The binder covered a stretch of β-strands and adjoining loops on a ChrR-like cupin domain-containing protein from Streptosporangiales, a surface where aromatic and aliphatic side chains lay among arginines and glutamates. All structures and effects on binding described here came from computation, and none was measured in an experiment.

Target sequence: MITHMPRDLEWHPYTIPGSAPQVELARLRANRETGSFLALVRFPAGWARPGSGHYRCGEEFTVLEGELQVSGVTYRAGDAAWIPAGRERHDSRSDAGAMALAWFSGPAEWVPAPG

Starting antibody Fv: VH: EVQLVESGGGLVQPGGSLRLSCAASGFTISDYQMNWVRQAPGKGLEWVGEIQDLVFHGTTHYAESVKGRFTISRDDSKNSLYLQMNSLKTEDTAVYYCARNDYGLERTYKPESGLDPWGQGTTVTVSS VL: DIVMTQTPLSLSVTPGQPASISCKSSQSVKGWDGKIYLNWVLQKPGQSPQRLIYEASKRASGVPDRFSGSGSGTDFTLKISRVEAEDVGVYYCMQSYSSPTFGQGTKLEIK

Binder residues carry the prefix H: or L: for the heavy or light chain, and unprefixed residues belong to the target. Numbering runs sequentially along each chain. Each step was made on the best design so far, called the parent, and compared with it.

In the starting model, CDR-H2 set H:F56 against Y14, L25 and F37, and paired H:D53 with R27. CDR-H3 also gathered around R27, while CDR-L1 reached E10, W11, P13 and E24.

In the first step, the model predicted severely impaired binding for L to D at position H:105. This CDR-H3 leucine had rested against R27 and A30, and with aspartate the binder could not be placed reliably. An acid near an arginine can look attractive, but the site probably needed a nonpolar partner for the alanine methyl group and the hydrocarbon stem of the arginine. Leucine stayed.

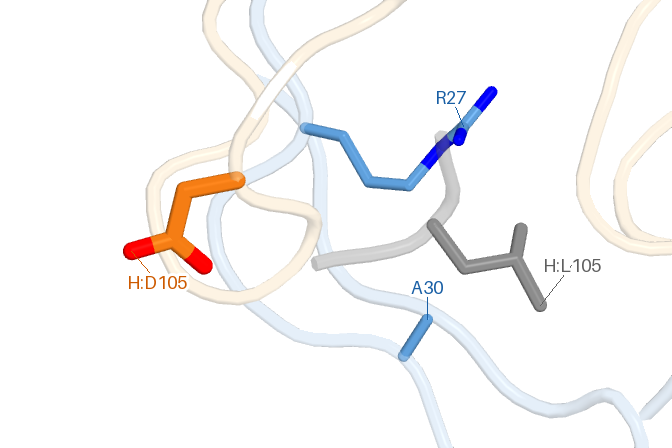
L to D at position H:105, laid onto the parent's pose, with the old side chain in gray, the new one in orange and target residues R27 and A30 in blue. In every panel, a dashed line is a polar contact in that particular model; the text goes by what most predictions agree on, which may be fewer bonds.

The change of F to S at position H:56 was predicted to hurt binding badly. The phenylalanine ring had nestled among Y14, L25 and F37, whereas the serine variant yielded no trustworthy complex. A small polar side chain presumably left this hydrophobic patch uncovered, and the change was dropped.

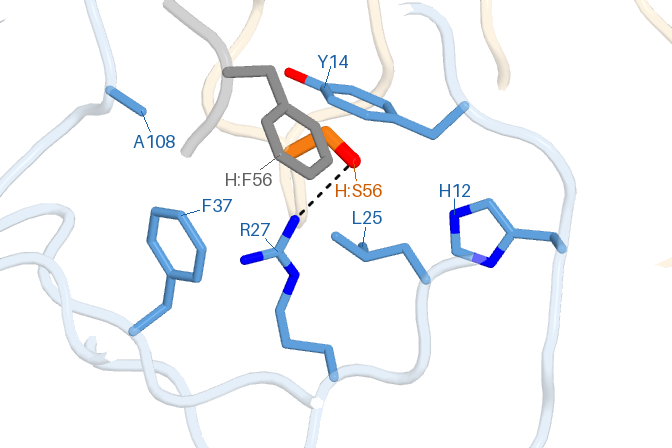
F to S at position H:56, with target residues including Y14, L25 and F37.

With F to I at position H:56, the design also fell far short of the parent in predicted binding. Again no dependable pose emerged. Isoleucine is hydrophobic, so that property alone seemed insufficient: a short, branched side chain probably could not match the reach and flat face of a ring against Y14 and F37. Phenylalanine remained.

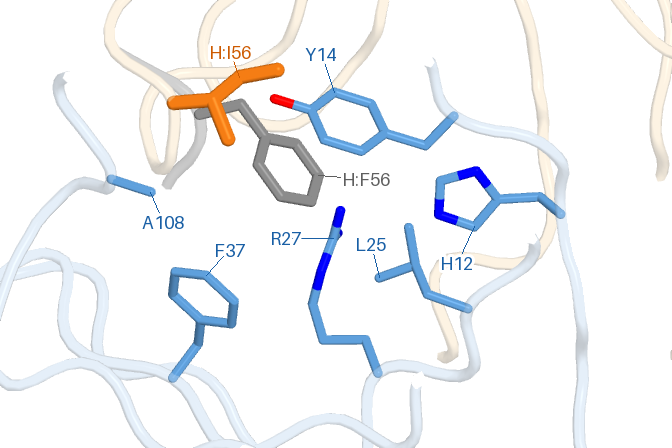
F to I at position H:56, laid onto the parent's pose near target residues Y14, L25 and F37.

The computed verdict on R to P at position H:107 was an improvement. The CDR-H3 arginine had lain against R27, bringing positive charges together. Proline touched L28 instead, and L:Y97 picked up a contact with P13. Relief of charge repulsion, a nonpolar partner for the leucine and a stiffer loop may each have contributed. This variant became the parent.

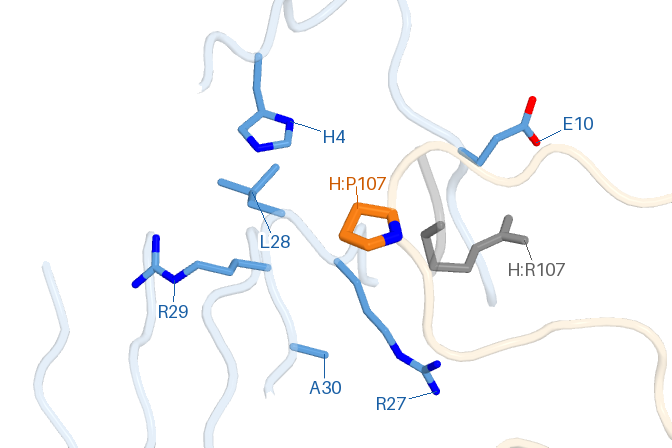
R to P at position H:107, with target residues including R27, L28, R29 and A30.

As for G to P at position H:104, the binder was predicted to bind better. Both residues hydrogen-bonded to R27 through the backbone, so the differences lay elsewhere. H:L105 regained a contact with A30 that the parent lacked, and H:E106 settled against A30 and bonded to its backbone, while H:V55 lost touch with G35. Proline restricts the backbone far more than glycine does, and it may have held CDR-H3 in a shape that suited the target. The change was carried forward.

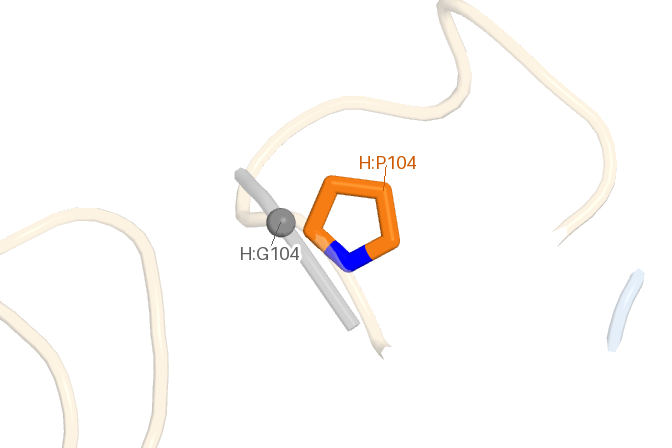
G to P at position H:104, with no target residue near enough to be drawn.

For Y to W at position H:103, the model indicated improved binding. In the parent, this CDR-H3 tyrosine had leaned on H12 and R27 and hydrogen-bonded to the backbones of E10 and L25. Tryptophan gave up those bonds, but lay against L25 as well as H12 and R27, and bonded to R27 through its own backbone. H:H57 also gained contact with P107. Broad coverage by the indole ring seemed to be worth more than the tyrosine's polar contacts, and tryptophan joined the parent.

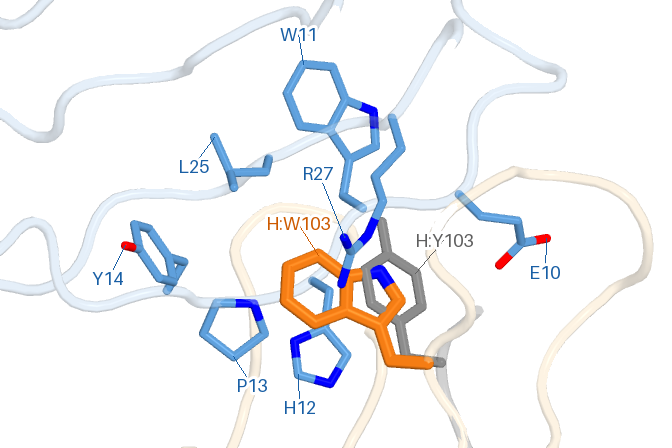
Y to W at position H:103, with target residues including E10, H12, L25 and R27.

Changing D to W at position H:53 hurt predicted binding severely. The CDR-H2 aspartate had formed a salt bridge with R27, and the variant had no credible placement on the target. Tryptophan removed the countercharge to that arginine and probably crowded its surroundings too, though this step could not separate those effects. Aspartate was retained.

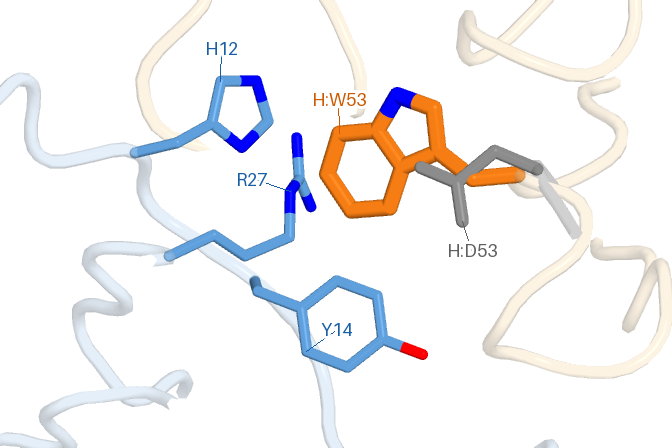
D to W at position H:53, with target residues H12, Y14 and R27.

The variant with H to Y at position H:57 underperformed the parent in the calculation. Like the histidine, tyrosine at this CDR-H2 position touched the loop residues P107 and E109 and hydrogen-bonded to E109. Elsewhere H:Q52 met Y14 and H:V55 met G35, but H:W103 lost its backbone bond to R27. The larger ring may have nudged the binder out of its preferred seating, even though the local contacts looked the same. It was not kept.

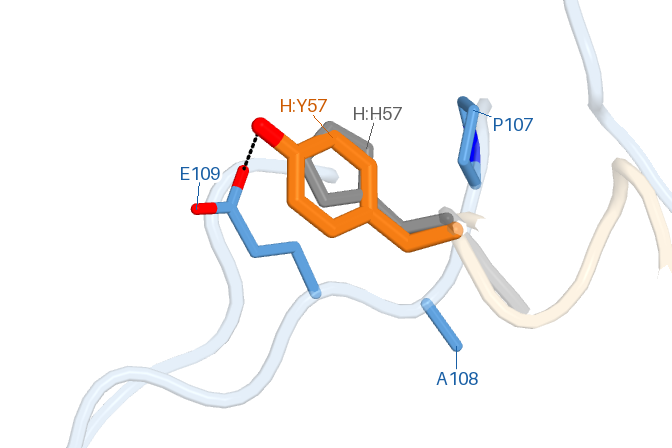
H to Y at position H:57, with target residues P107, A108 and E109.

The prediction for H to K at position H:57 was a large setback. Lysine might have been expected to pair with E109, yet it lost that residue altogether and touched only P107. H:Q52 gained Y14, but the backbone bonds from H:W103 to R27 and from L:W32 to E24 disappeared. A long, flexible side chain apparently fitted poorly here despite the opposite charge nearby. The parent stood.

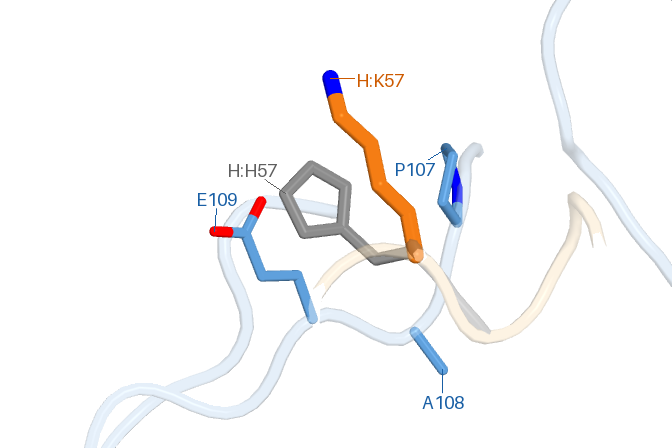
H to K at position H:57, with target residues P107, A108 and E109.

After W to I at position H:103, the binder ended up with worse modelled binding. Isoleucine kept only H12, giving up L25 and both the packing and the backbone bond at R27. Its neighbors loosened too, as H:P104 lost its bond to R27 and H:L105 left A30, and farther away H:H57 left P107. New contacts of H:D31 with R32, H:Q52 with Y14 and L:Y97 with E24 did not compensate. A large ring seemed to help seat this whole stretch of CDR-H3, and tryptophan stayed.

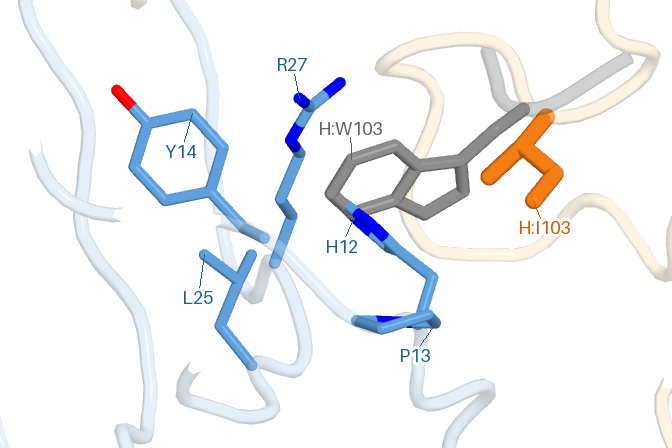
W to I at position H:103, with target residues including H12, L25 and R27.

The next step combined H to A at position H:57 with Y to F at position L:37, and the model predicted improved binding. Alanine still touched P107 and E109, without the hydrogen bond to E109. In CDR-L1, phenylalanine kept the tyrosine's packing against H12 and P13, without its bond to the W11 backbone. A close approach between the like charges of L:D33 and E24 also vanished. The lost hydrogen bonds were evidently dispensable, perhaps because they barely repaid the cost of taking polar groups out of water. Neither change was tested alone, so the credit belonged to the pair, and both were carried forward.

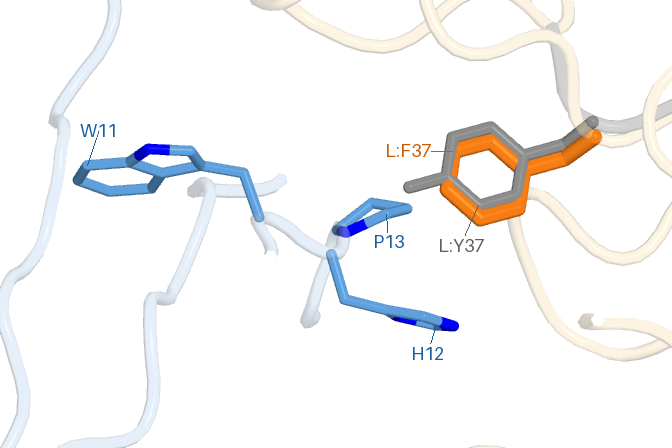
Y to F at position L:37, with target residues W11, H12 and P13.

The change of K to N at position H:110 was roughly neutral for predicted binding. This CDR-H3 lysine had lain against E10 and formed a salt bridge with it, while asparagine made no lasting contact with the target. Salt bridges open to water often contribute little, and E10 had another partner in L:K35, which may explain the tolerance. The parent kept its lysine.

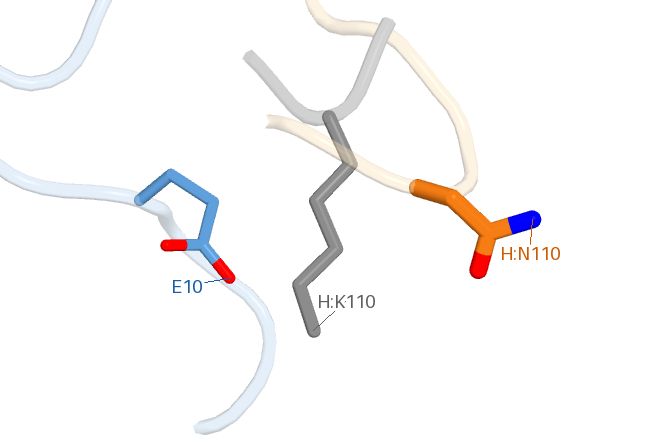
K to N at position H:110, with target residue E10.

With P to Y at position H:111, the design about matched the parent in computed binding. Proline at this CDR-H3 position had touched only E10. Tyrosine kept that contact, reached H12 and hydrogen-bonded to the W11 backbone. The contacts did not explain why these additions brought no gain, and the change was not adopted.

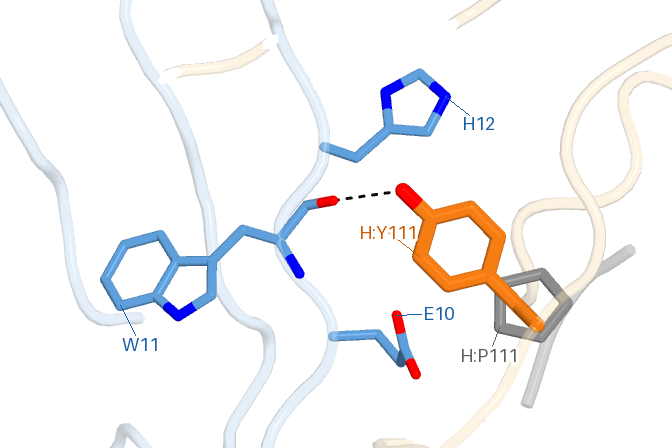
P to Y at position H:111, with target residues E10, W11 and H12.

Taken together, L to E at position H:105 and F to V at position L:37 were a major predicted setback. The leucine had covered A30 and the phenylalanine H12 and P13, but the variant could not be positioned with any certainty. The glutamate recalled the earlier aspartate at H:105, and valine was probably too short to replace the ring. Either change or both could have been responsible, and both were discarded.

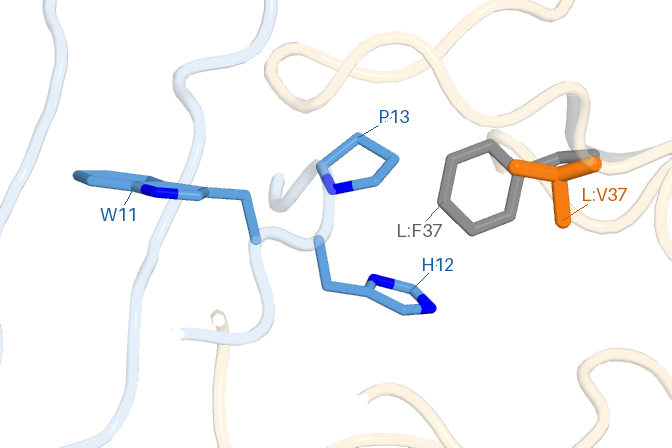
F to V at position L:37, laid onto the parent's pose near target residues W11, H12 and P13.

As for N to E at position H:101, the binder was expected to bind about as well as before. The CDR-H3 asparagine had only grazed H12, and the longer glutamate hydrogen-bonded to it. However, L:D33 again came close to E24, and that repulsion may have offset any benefit. Asparagine stayed.

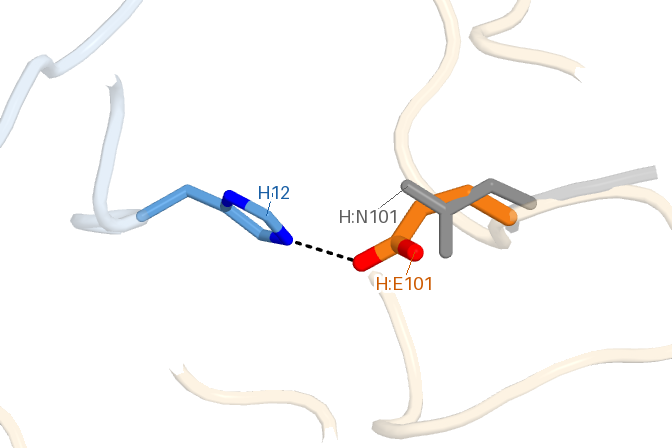
N to E at position H:101, with target residue H12.

For F to Y at position H:56 together with W to I at position H:103, the model gave greatly impaired binding. Tyrosine kept Y14, L25 and F37, added H12 and R27, and hydrogen-bonded to H12. Isoleucine held H12 and the backbone bond to R27, but lost the packing that tryptophan had by now made against Y14, L25 and R27.

Around them, H:P104 gained E10 and H:L105 gained R27, while H:L54 left R32, H:P107 left R27, L:F37 left H12, and L:D33 drew near E24. Isoleucine alone had done less harm in an earlier parent, hinting that a hydroxyl beside the hydrophobic patch added a cost, but the tyrosine was never tested by itself. Neither change was kept.

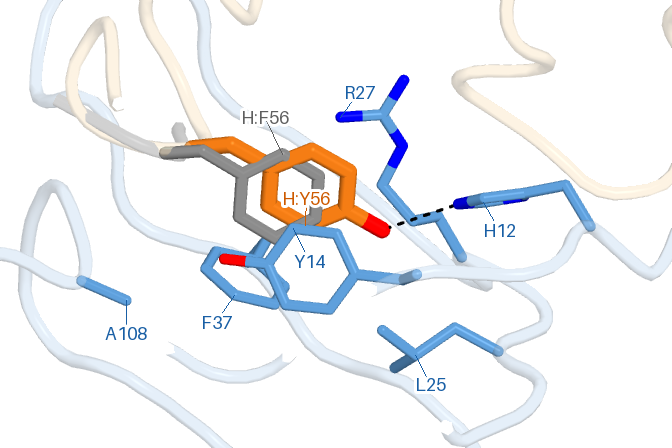
F to Y at position H:56, with target residues including H12, Y14, L25, R27 and F37.

Changing F to E at position H:56 and W to E at position L:32 was predicted to hurt binding greatly. H:E56 touched and hydrogen-bonded to Y14 and formed a salt bridge with R27, but abandoned L25 and F37. In CDR-L1, L:E32 preserved the tryptophan's contacts with E24 and R42, including the backbone bond to E24, although it now set an acid beside an acid. H:W103 shifted from L25 and R27 to E10 and W11, and H:V55 met R27. New polar contacts apparently could not replace nonpolar packing, though the blame could not be divided between the changes. The parent was retained.

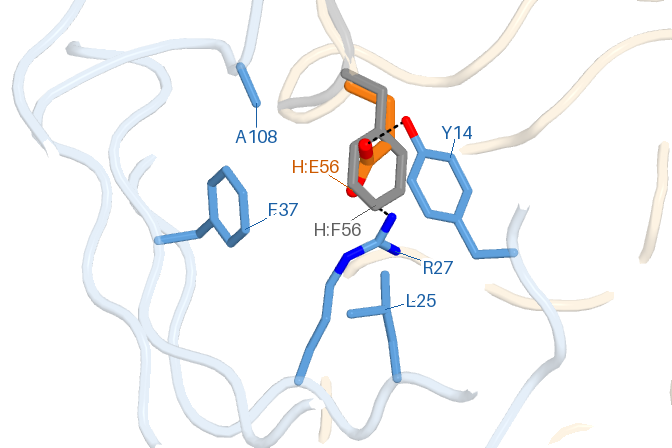
F to E at position H:56, with target residues including Y14, L25, R27 and F37.

The best design of the series therefore carried H to A at position H:57, Y to W at H:103, G to P at H:104, R to P at H:107 and Y to F at L:37. Its predicted binding was far better than that of the start, and its interface was modelled with confidence.

Final sequence: VH: EVQLVESGGGLVQPGGSLRLSCAASGFTISDYQMNWVRQAPGKGLEWVGEIQDLVFAGTTHYAESVKGRFTISRDDSKNSLYLQMNSLKTEDTAVYYCARNDWPLEPTYKPESGLDPWGQGTTVTVSS VL: DIVMTQTPLSLSVTPGQPASISCKSSQSVKGWDGKIFLNWVLQKPGQSPQRLIYEASKRASGVPDRFSGSGSGTDFTLKISRVEAEDVGVYYCMQSYSSPTFGQGTKLEIK

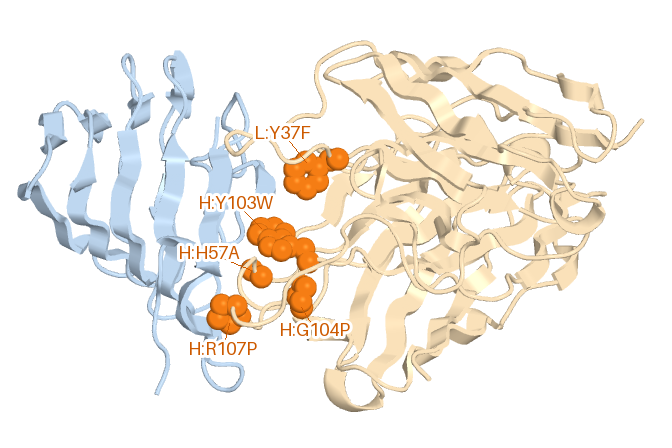
The whole final complex, with the target in pale blue, the binder in pale orange and the side chains that differ from the start as orange spheres.

Above all, the predictions favored aromatic cover for the target's strands: phenylalanine at H:56 against Y14, L25 and F37, and tryptophan at H:103 across H12, Y14, L25 and R27. Around R27, L28 and A30, they favored aspartate at H:53 as a countercharge, leucine at H:105, and prolines at H:104 and H:107. Alanine at H:57 and phenylalanine at L:37 were favored as a pair, while the changes tried at H:101, H:110 and H:111 made little difference.

The predictions argued against giving up the rings at H:56 and H:103, putting an acid at H:105, trading the H:53 charge for bulk, or placing a long or large side chain at H:57. On this surface, an added hydrogen bond or salt bridge was a poor guide to predicted binding, and well-fitted nonpolar packing around a charge-paired R27 was a better one.